# A nanobody against a Clostridiales protein-tyrosine-phosphatase

The surface in question was a largely helical patch on a protein-tyrosine-phosphatase from a Clostridiales bacterium, where exposed leucines lay among glutamines, histidines and charged side chains. A nanobody covered it with its three CDR loops and part of its framework. Every structure and every effect on binding here was inferred by computation, and none was observed.

Target sequence: MVKVMFVCHGNICRSPMAEYIFSHLVAQKGVQDRILISSSAVSREEIGNDVYPPAKRELKEHGVPCPPRAARRITPREIEEYDYILCMDASNLRYLAAISPLATGKAALFGEYGLQGKEIEDPWYSGRFSRVFDEILLCCQNFLIVLEQKGVFN

Starting nanobody: QVQLVESGGGLVQAGGSLRLSCAASGANSRIIFMTWFRQAPGKEREFVAAVNFSDDRETYLPSVKGRFTISRDNAKNTVYLQMSSLKPEDTAVYYCGGFFIPQGSGKELQLYWGQGTQVTVSS

Backbone model:
Amino acid sequence: MVKVMFVCHGNICRSPMAEYIFSHLVAQKGVQDRILISSSAVSREEIGNDVYPPAKRELKEHGVPCPPRAARRITPREIEEYDYILCMDASNLRYLAAISPLATGKAALFGEYGLQGKEIEDPWYSGRFSRVFDEILLCCQNFLIVLEQKGVFN
Amino acid sequence: QVQLVESGGGLVQAGGSLRLSCAASGANSRIIFMTWFRQAPGKEREFVAAVNFSDDRETYLPSVKGRFTISRDNAKNTVYLQMSSLKPEDTAVYYCGGFFIPQGSGKELQLYWGQGTQVTVSS
């Protein structure tokens, strides 16, 4: 079973959006039993908080289920156990390396999957939730193809 | 059910042009986002271009920016990829993908793919 962890700073905007979008696409494909999809933060700032309301609204507007959940921080064990650790920006990568040296060489920018390594901005600061949704959607589409080609769902 | 059908592929000399079409049919659905991907022999499938139907924002693979243009015809639920200044490196099967929300109950995001159209660019 392949394990995928989406990571952002606070686990209230970008990473839960990616988790829910990608989970929805995997479920539509009928292969949800072949993959474990999670999200987490690199910081402790938002622990316990649900998805930020504008991010939740964006998901609902696009017909993506967004059940309640609490923000949490990634653990060193999760960095070791997960097959894919997908970060939104370079700051996330730096924080991960400080949490565990095993992140080096494993963690990658999600933007490598369709944005040529472009960072996905933090909409908490920019306000651009629709743009961030579109970028995450494109990356999810690309990543789904990559996993399919690797035989992950066979 | 939405069906996506690509057309317009073929053989073309380097420096030439082609226009690919992706027609969406069989849908009572709102289009959210349409994409073009390509896959060359022995390579991974890669993103080429996308257009968001709500704000017309276009995104391109850097190597095709300035040579390829994505456009749409809202009335026909059709997306086009105008390819100019073609290079042998553009040789691939080109795939259309799309995100739709059906009208009626459910209203959940759906992803559909076409079967692909071959583009071959000779030296």
């Amino acid at each position: 079973m392949v394990k995928v962890m989406f990571v952002c700073h606070g686990n209230i905007c970008r990473s839960p959006m990616a988790e829910y979008i990608f989970s929805h696409l995997v479920a539509q494909k009928g292969v949800q039993d072949r993959i474990l999809i999670s999200s987490s933060a690199v910081s402790r700032e938002e622990i316990g908080n649900d998805v930020y309301p504008p991010a939740k609204r964006e998901l609902k507007e696009h017909g993506v289920p967004c059940p309640p959940r609490a923000a949490r921080r990634i653990t060193p064990r999760e960095i070791e156990e997960y097959d894919y650790i997908l970060c939104m920006d370079a700051s996330n990568l730096r924080y991960l390396a400080a949490i565990s040296p095993l992140a080096t060489g494993k963690a990658a920018l999600f933007g490598e999957y369709g944005l040529q390594g472009k960072e996905i901005e933090d909409p908490w600061y920019s306000g651009r939730f629709s743009r961030v949704f579109d970028e995450i959607l494109l990356c999810c589409q690309n990543f789904l193809i990559v996993l399919e080609q690797k035989g992950v769902f066979n | 059910q939405v069906q996506l059908v690509e057309s317009g592929g073929g053989l073309v000399q380097a420096g030439g042009s082609l226009r690919l079409s992706c027609a969406a049919s069989g849908a009572n659905s709102r289009i959210i986002f349409m994409t073009w991907f390509r896959q060359a022999p022995g390579k991974e499938r890669e993103f080429v271009a996308a257009v968001n139907f709500s704000d017309d924002r276009e995104t391109y693979l850097p190597s095709v920016k300035g040579r390829f243009t994505i456009s749409r015809d809202n009335a026909k639920n059709t997306v086009y990829l105008q390819m100019s200044s073609l290079k042998p490196e553009d040789t691939a099967v080109y795939y259309c993908g799309g995100f739709f929300i059906p009208q009626g109950s459910g209203k959940e995001l759906q992803l559909y793919w076409g079967q692909g159209t071959q583009v071959t660019v000779s030296s």

Numbering runs sequentially along each chain, without an antibody scheme. Mutations were always in the nanobody, and the partners named for them belong to the target. Each variant was built on and compared with the incumbent, the best design up to that point.

## 1. Positions 57, 108 and 109

For the variant with Arg57 to Tyr, Glu108 to Leu and Leu109 to Tyr, binding probably deteriorated sharply. It could not be placed reliably on the target, so only the old contacts offered clues. In CDR2, Arg57 had lain against target Arg131 despite their like charges. In CDR3, Glu108 had touched His24, while Leu109 rested on Val64 and hydrogen-bonded through its backbone to His24 and Gly63.

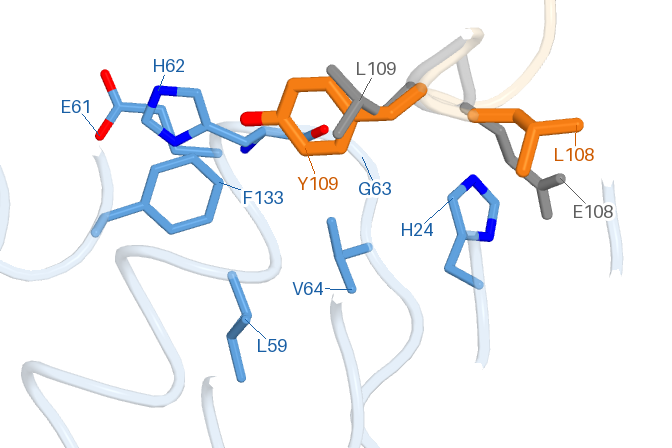
Leu109 to Tyr and Glu108 to Leu are laid onto the earlier pose near target His24, Gly63 and Val64, with old side chains gray, new ones orange and target residues blue. Only one of the repeated predictions is pictured each time, with dashes for its possible hydrogen bonds; the text goes by what most predictions agree on, which may be fewer bonds.

## 2. Positions 35 and 111

In silico, Thr35 to Asn with Leu111 to Ser lowered affinity. Asn35, in CDR1, kept threonine's hydrogen bond to target Gln141 but not its packing. Ser111, in CDR3, gave up leucine's contact with Gln141 and its backbone bond to Gln28. That glutamine may need nonpolar cover as well as a bonding partner.

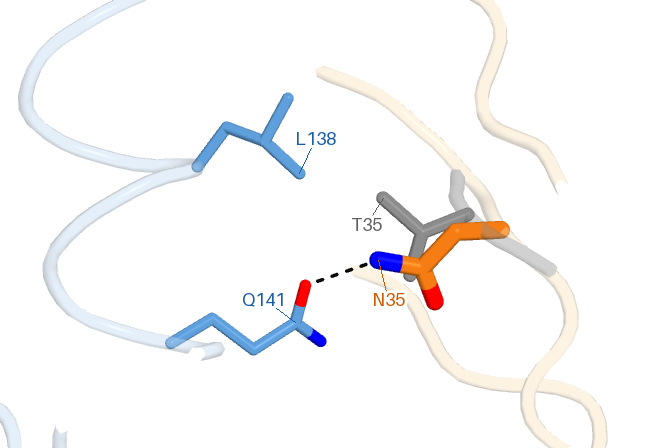
Thr35 to Asn is shown beside target Leu138 and Gln141.

## 3. Positions 54 and 108

The variant with Ser54 to Arg and Glu108 to Asp gained predicted affinity and became the incumbent. Ser54, in CDR2, had lacked a steady partner, whereas arginine reached target Asp134 for a salt bridge and hydrogen-bonded to His62. The binder's Asp55 no longer sat close to the like-charged Asp134. The shorter Asp108 touched Gly63 as well as His24, and neighboring Leu109 picked up Leu137. Charge pairing was a plausible cause, although neither mutation was tested alone.

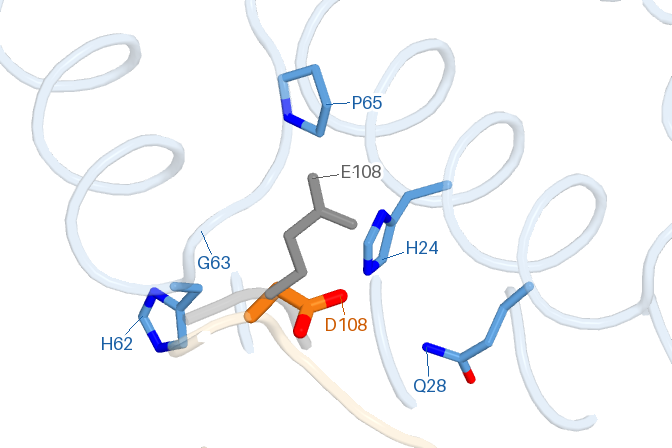
Glu108 to Asp is shown near target His24, His62 and Gly63.

## 4. Positions 101, 107 and 110

The CDR3 mutations Ile101 to Val, Lys107 to Pro and Gln110 to Tyr severely compromised modelled affinity. The shorter Val101 only grazed target His62, where isoleucine had packed, and position 107 stayed marginal. Tyr110 leaned on Gln28 without glutamine's hydrogen bond, and the backbone bond from Leu111 to Gln28 also disappeared. The loop's grip had apparently loosened on both sides.

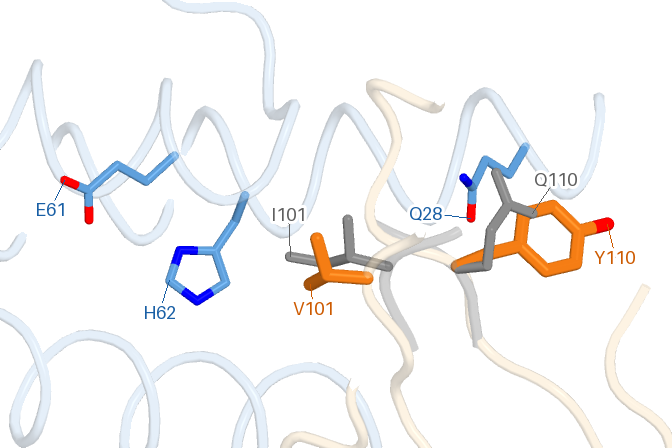
Ile101 to Val and Gln110 to Tyr are shown with target Gln28, Glu61 and His62.

## 5. Positions 57 and 109

With Arg57 to Tyr and Leu109 to His applied, binding was presumably much reduced, and no trustworthy complex emerged. In the incumbent, Arg57 formed a salt bridge with target Glu135, which tyrosine cannot do. Leu109 lay against Val64 and Leu137, nonpolar company that may suit histidine poorly. Either change could have been responsible.

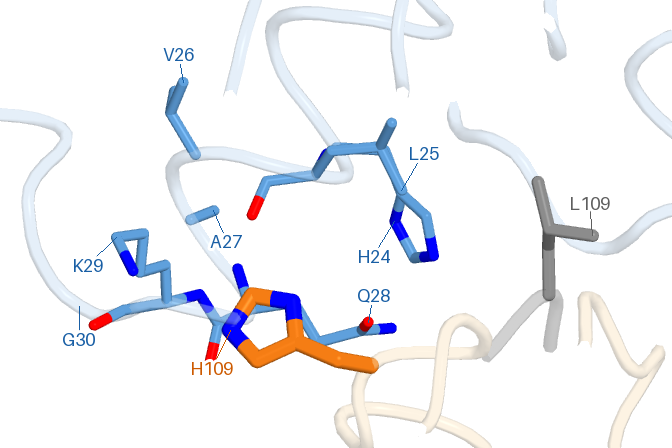
Leu109 to His is laid onto the earlier pose near target His24, Leu25 and Gln28.

## 6. Positions 30 and 108

Predicted binding after Arg30 to Leu and Asp108 to Phe was worse than the incumbent's. Arg30, in CDR1, had only brushed target Glu61, and leucine found no steady partner. Phe108 kept His24 and Gly63 and added Pro65. The contacts did not readily explain the decline, but the extra touch brought no net benefit.

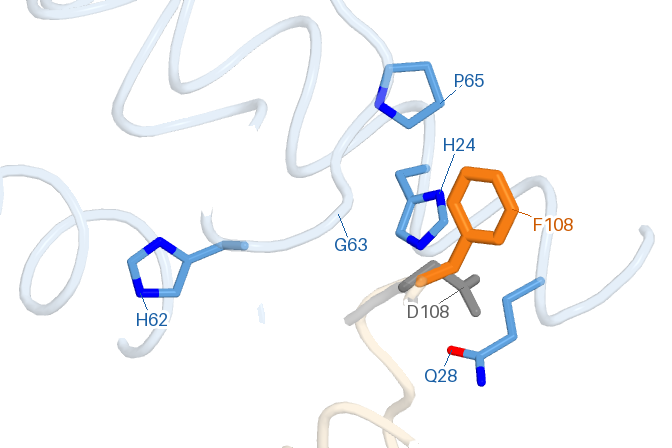
Asp108 to Phe is shown with target His24, Gly63 and Pro65.

## 7. Positions 32, 110 and 111

For Ile32 to Leu, Gln110 to Tyr and Leu111 to Asp together, binding probably fell steeply, and the binder's placement became uncertain. Ile32, in CDR1, had rested on target His62. Gln110 and the Leu111 backbone had both bonded to Gln28. Aspartate may also have put an unpartnered charge where leucine had covered Gln141.

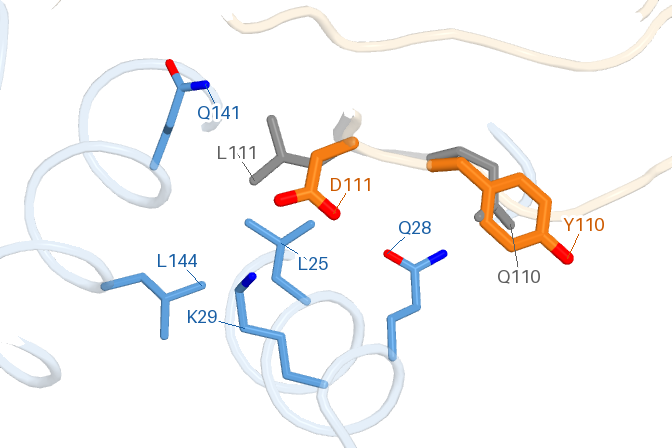
Leu111 to Asp and Gln110 to Tyr are shown near target Leu25, Gln28 and Gln141.

## 8. Positions 108 and 111

In silico, Asp108 to Asn with Leu111 to Phe lowered affinity greatly. Asn108 kept aspartate's contacts, though not its charge. Phe111 retained the backbone bond to target Gln28 but lay against Leu25 and Gln28 instead of Gln141. Like serine earlier, it had let go of Gln141, which hinted that shape mattered here as well as hydrophobicity.

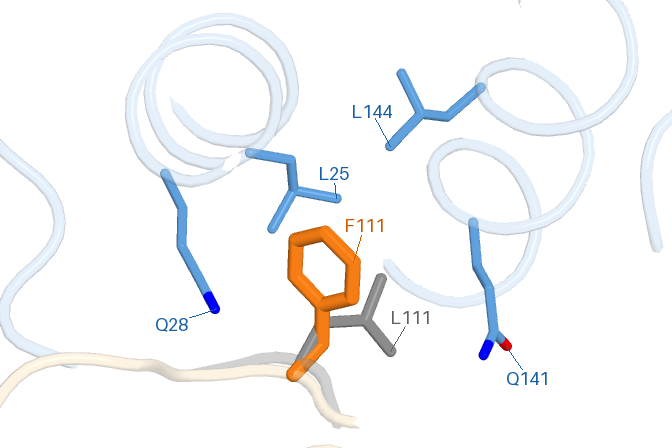
Leu111 to Phe is shown among target Leu25, Gln28, Gln141 and Leu144.

## 9. Positions 33 and 109

The variant with Phe33 to Leu and Leu109 to Ser lost much of its predicted affinity. In CDR1, phenylalanine had spanned target Asp134, Leu137 and Leu138, but leucine held only Leu137. Ser109 made new hydrogen bonds around His24, His62 and Gly63 while abandoning Val64 and Leu137. The binder shifted, and Thr35 came away from Gln141. The new polar bonds seemed a poor substitute for nonpolar packing.

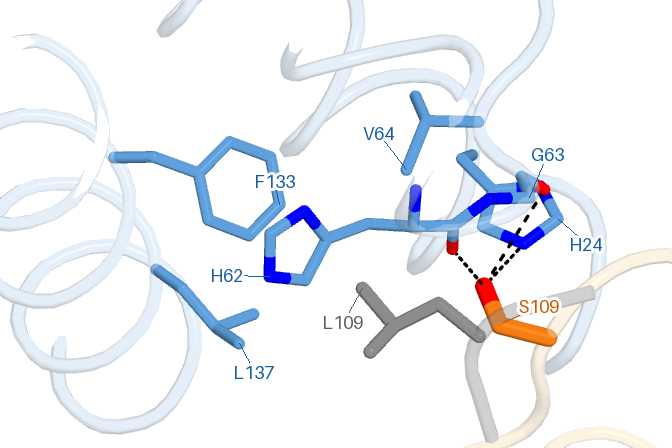
Leu109 to Ser is shown with target His24, His62, Gly63, Val64 and Leu137.

## 10. Positions 33, 52 and 99

The mutations Phe33 to Ile, Asn52 to Ile and Phe99 to Leu boosted modelled affinity, making this the new incumbent. Ile33 held both target Leu137 and Leu138. Ile52, in CDR2, exchanged a hydrogen bond to Asp134 for packing against it. Leu99, in CDR3, released Leu25 but kept Leu137 and Gln141.

The binder's Ile32 and Ala50 also settled onto Leu137 and Leu138, respectively, while Arg54 lost its His62 bond but kept its salt bridge. Trimming the aromatic rings may have let the helix seat more snugly, though the credit belonged to all three mutations jointly.

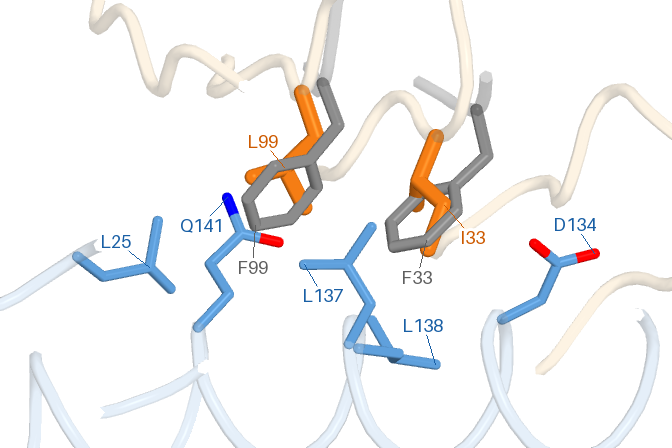
Phe33 to Ile and Phe99 to Leu are shown facing target Leu137, Leu138 and Gln141.

## 11. Positions 52, 109 and 110

With Ile52 to Val, Leu109 to Pro and Gln110 to Met applied, binding was presumably far weaker, and no dependable arrangement was found. Proline lacks an amide hydrogen, a likely problem where the Leu109 backbone had bonded to target His24, Gln28 and His62. Methionine could hardly reproduce the Gln110 bond to Gln28, and valine offered less reach toward Asp134.

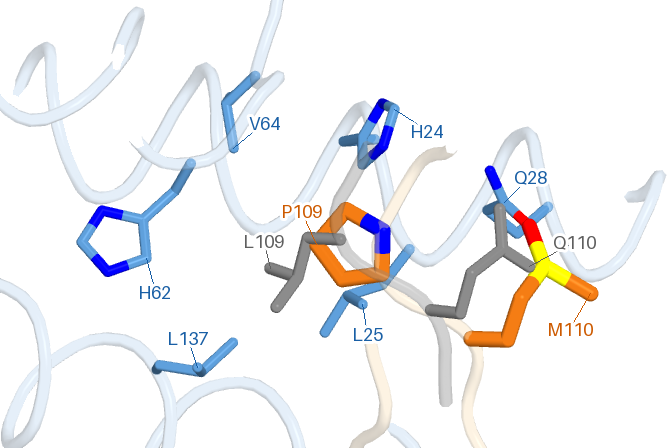
Leu109 to Pro and Gln110 to Met are shown near target His24, Gln28, His62 and Val64.

## 12. Positions 35, 54 and 111

Predicted binding after Thr35 to Glu, Arg54 to Lys and Leu111 to Glu was far below the incumbent's, and the geometry was unreliable. Lysine preserved the charge that had paired with target Asp134. Thr35 and Leu111, however, had both touched Gln141, so the two glutamates may have crowded like charges around a neutral residue.

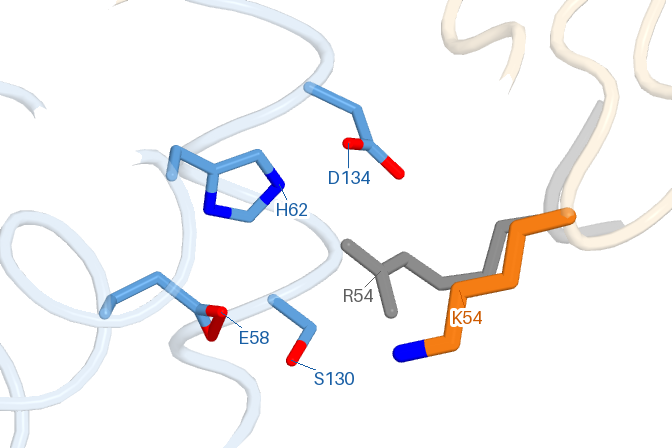
Arg54 to Lys is laid onto the earlier pose near target Glu58, Ser130 and Asp134.

## 13. Positions 98 and 101

For the variant with Gly98 to Val and Ile101 to Ser, binding probably deteriorated badly. Val98, in CDR3, was as marginal to target Gln141 as glycine had been, and Ser101 lost His62. The binder's Ile32 and Thr35 also stopped packing against Leu137 and Gln141, respectively. As with valine earlier, a shorter residue at 101 accompanied a large decline.

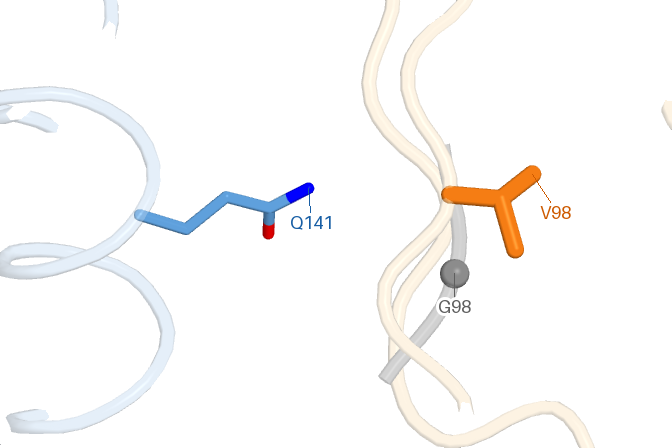
Gly98 to Val is shown beside target Gln141.

## 14. Positions 32, 52 and 54

In silico, Ile32 to Thr, Ile52 to Leu and Arg54 to Leu cut affinity sharply. Thr32 only skimmed target Leu137, while Leu52 still lay against Asp134. Leu54 kept arginine's contact with Ser130 but could not form its salt bridge. Lost charge pairing and thinner cover of Leu137 were both plausible costs.

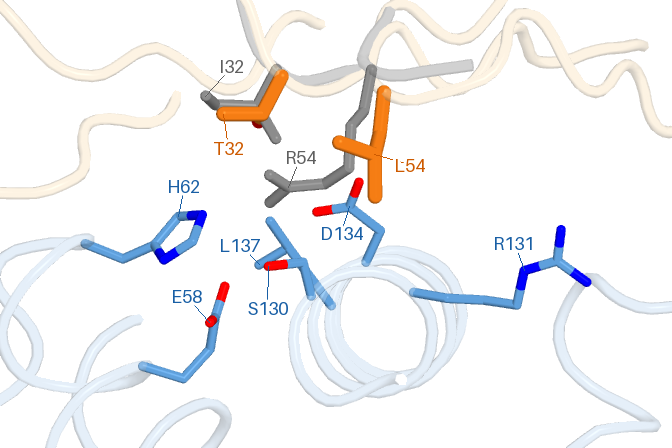
Arg54 to Leu and Ile32 to Thr are shown with target Ser130, Asp134 and Leu137.

## 15. Positions 33 and 109

The variant with Ile33 to Tyr and Leu109 to Gly suffered a large predicted loss of affinity and could not be positioned credibly. Tyrosine brought bulk and a hydroxyl to the spot facing target Leu137 and Leu138. Glycine removed the side chain that had met His24, Val64 and Leu137, and may have made the loop floppier.

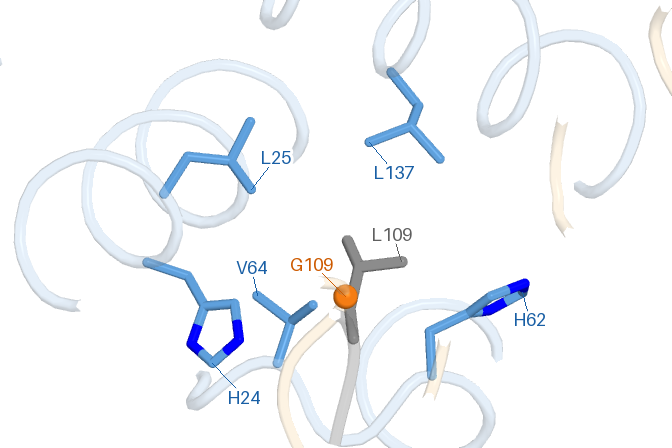
Leu109 to Gly is laid onto the earlier pose near target His24, Val64 and Leu137.

## 16. Positions 35 and 109

The mutations Thr35 to Asn and Leu109 to Phe heavily compromised computed affinity. Asn35 again bonded to target Gln141 without packing on it. Phe109 spread onto Leu25 and His62 but lost the backbone bonds to His24 and His62, and the binder's Asp108 lost its packing too. The ring may have pushed the loop out of position.

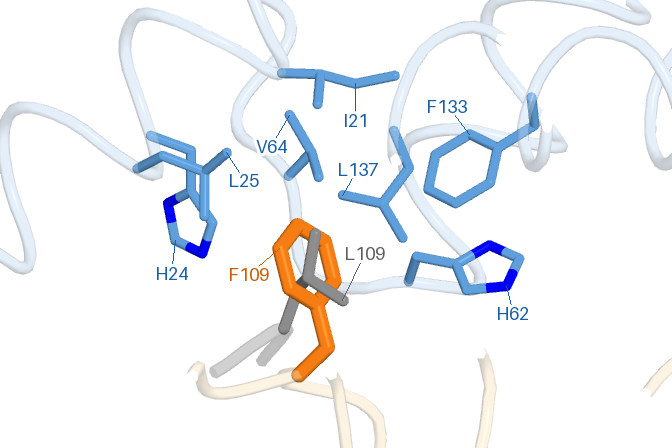
Leu109 to Phe is shown among target His24, Leu25, His62, Val64 and Leu137.

## 17. Positions 59 and 109

With Thr59 to Val and Leu109 to Lys applied, binding was presumably much diminished, and the complex was poorly defined. Valine lacks the hydroxyl with which Thr59, in CDR2, had bonded to the backbone of target Gly114. Lysine would have brought a charge up against Val64 and Leu137, which was probably costly.

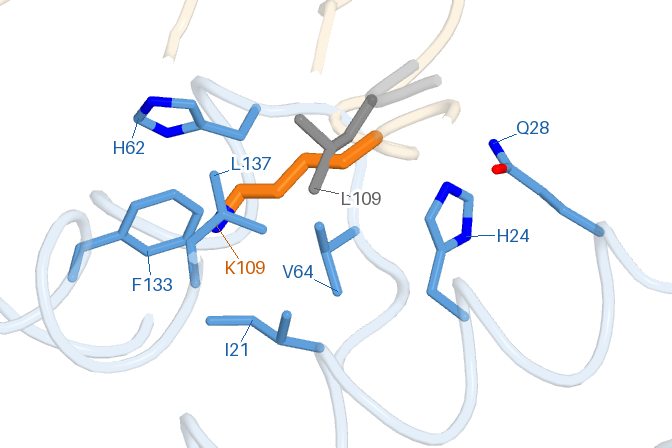
Leu109 to Lys is laid onto the earlier pose near target His24, Val64 and Leu137.

## 18. Positions 98, 99 and 108

Predicted binding after Gly98 to Ala, Leu99 to Glu and Asp108 to Gln was worse than the incumbent's. Ala98 had no steady partner. Glu99 kept leucine's contacts and added a hydrogen bond to target Gln141, but set a charge beside Leu137. Gln108 lost aspartate's bond to His24 and its contact with Gly63, and Gln110 released Gln28. Those losses may have outweighed the new bond.

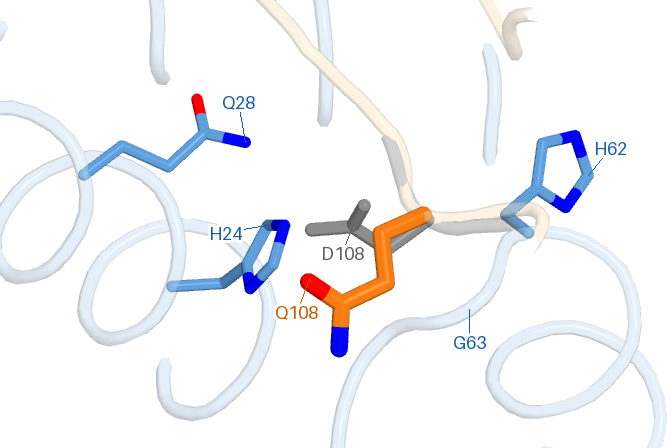
Asp108 to Gln is shown near target His24, Gln28 and Gly63.

## What the target asked of a binder

The best design was variant 10, which carried Phe33 to Ile, Asn52 to Ile, Ser54 to Arg, Phe99 to Leu and Glu108 to Asp. It was predicted to bind far better than the starting nanobody, with a confidently modelled interface.

Final nanobody: QVQLVESGGGLVQAGGSLRLSCAASGANSRIIIMTWFRQAPGKEREFVAAVIFRDDRETYLPSVKGRFTISRDNAKNTVYLQMSSLKPEDTAVYYCGGLFIPQGSGKDLQLYWGQGTQVTVSS

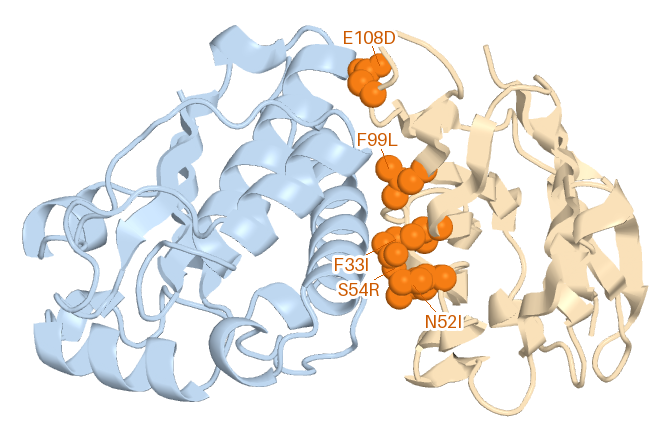
The whole final complex is shown with the target pale blue, the binder pale orange and side chains that differ from the start as orange spheres.

Because mutations always came in groups, preferences at single positions remained inferences. The predictions favored branched aliphatic side chains at binder positions 32, 33 and 99 over target Leu137 and Leu138, with Ile52 alongside Asp134. Target Gln141 was best served by Thr35 and Leu111, which combined a hydrogen bond with nonpolar cover. The binder's framework residues Phe37 and Trp113, never varied, covered Gln141 and Ile145.

In CDR3, the predictions favored Leu109 against target Val64 and Leu137, with its backbone bonded to His24, Gln28 and His62. Every variant that replaced it fared far worse. Around it, they preferred Ile101 reaching His62, a short Asp108 at His24 and Gln110 bonded to Gln28. In CDR2, they favored complementary charges, with binder Arg54, Asp55 and Arg57 meeting target Asp134, Arg131 and Glu135, respectively.

The changes they discouraged were charges beside target Gln141 or the nonpolar patch, shorter side chains at binder position 101, and aromatic rings at 108 through 111, even where those rings touched more of the target.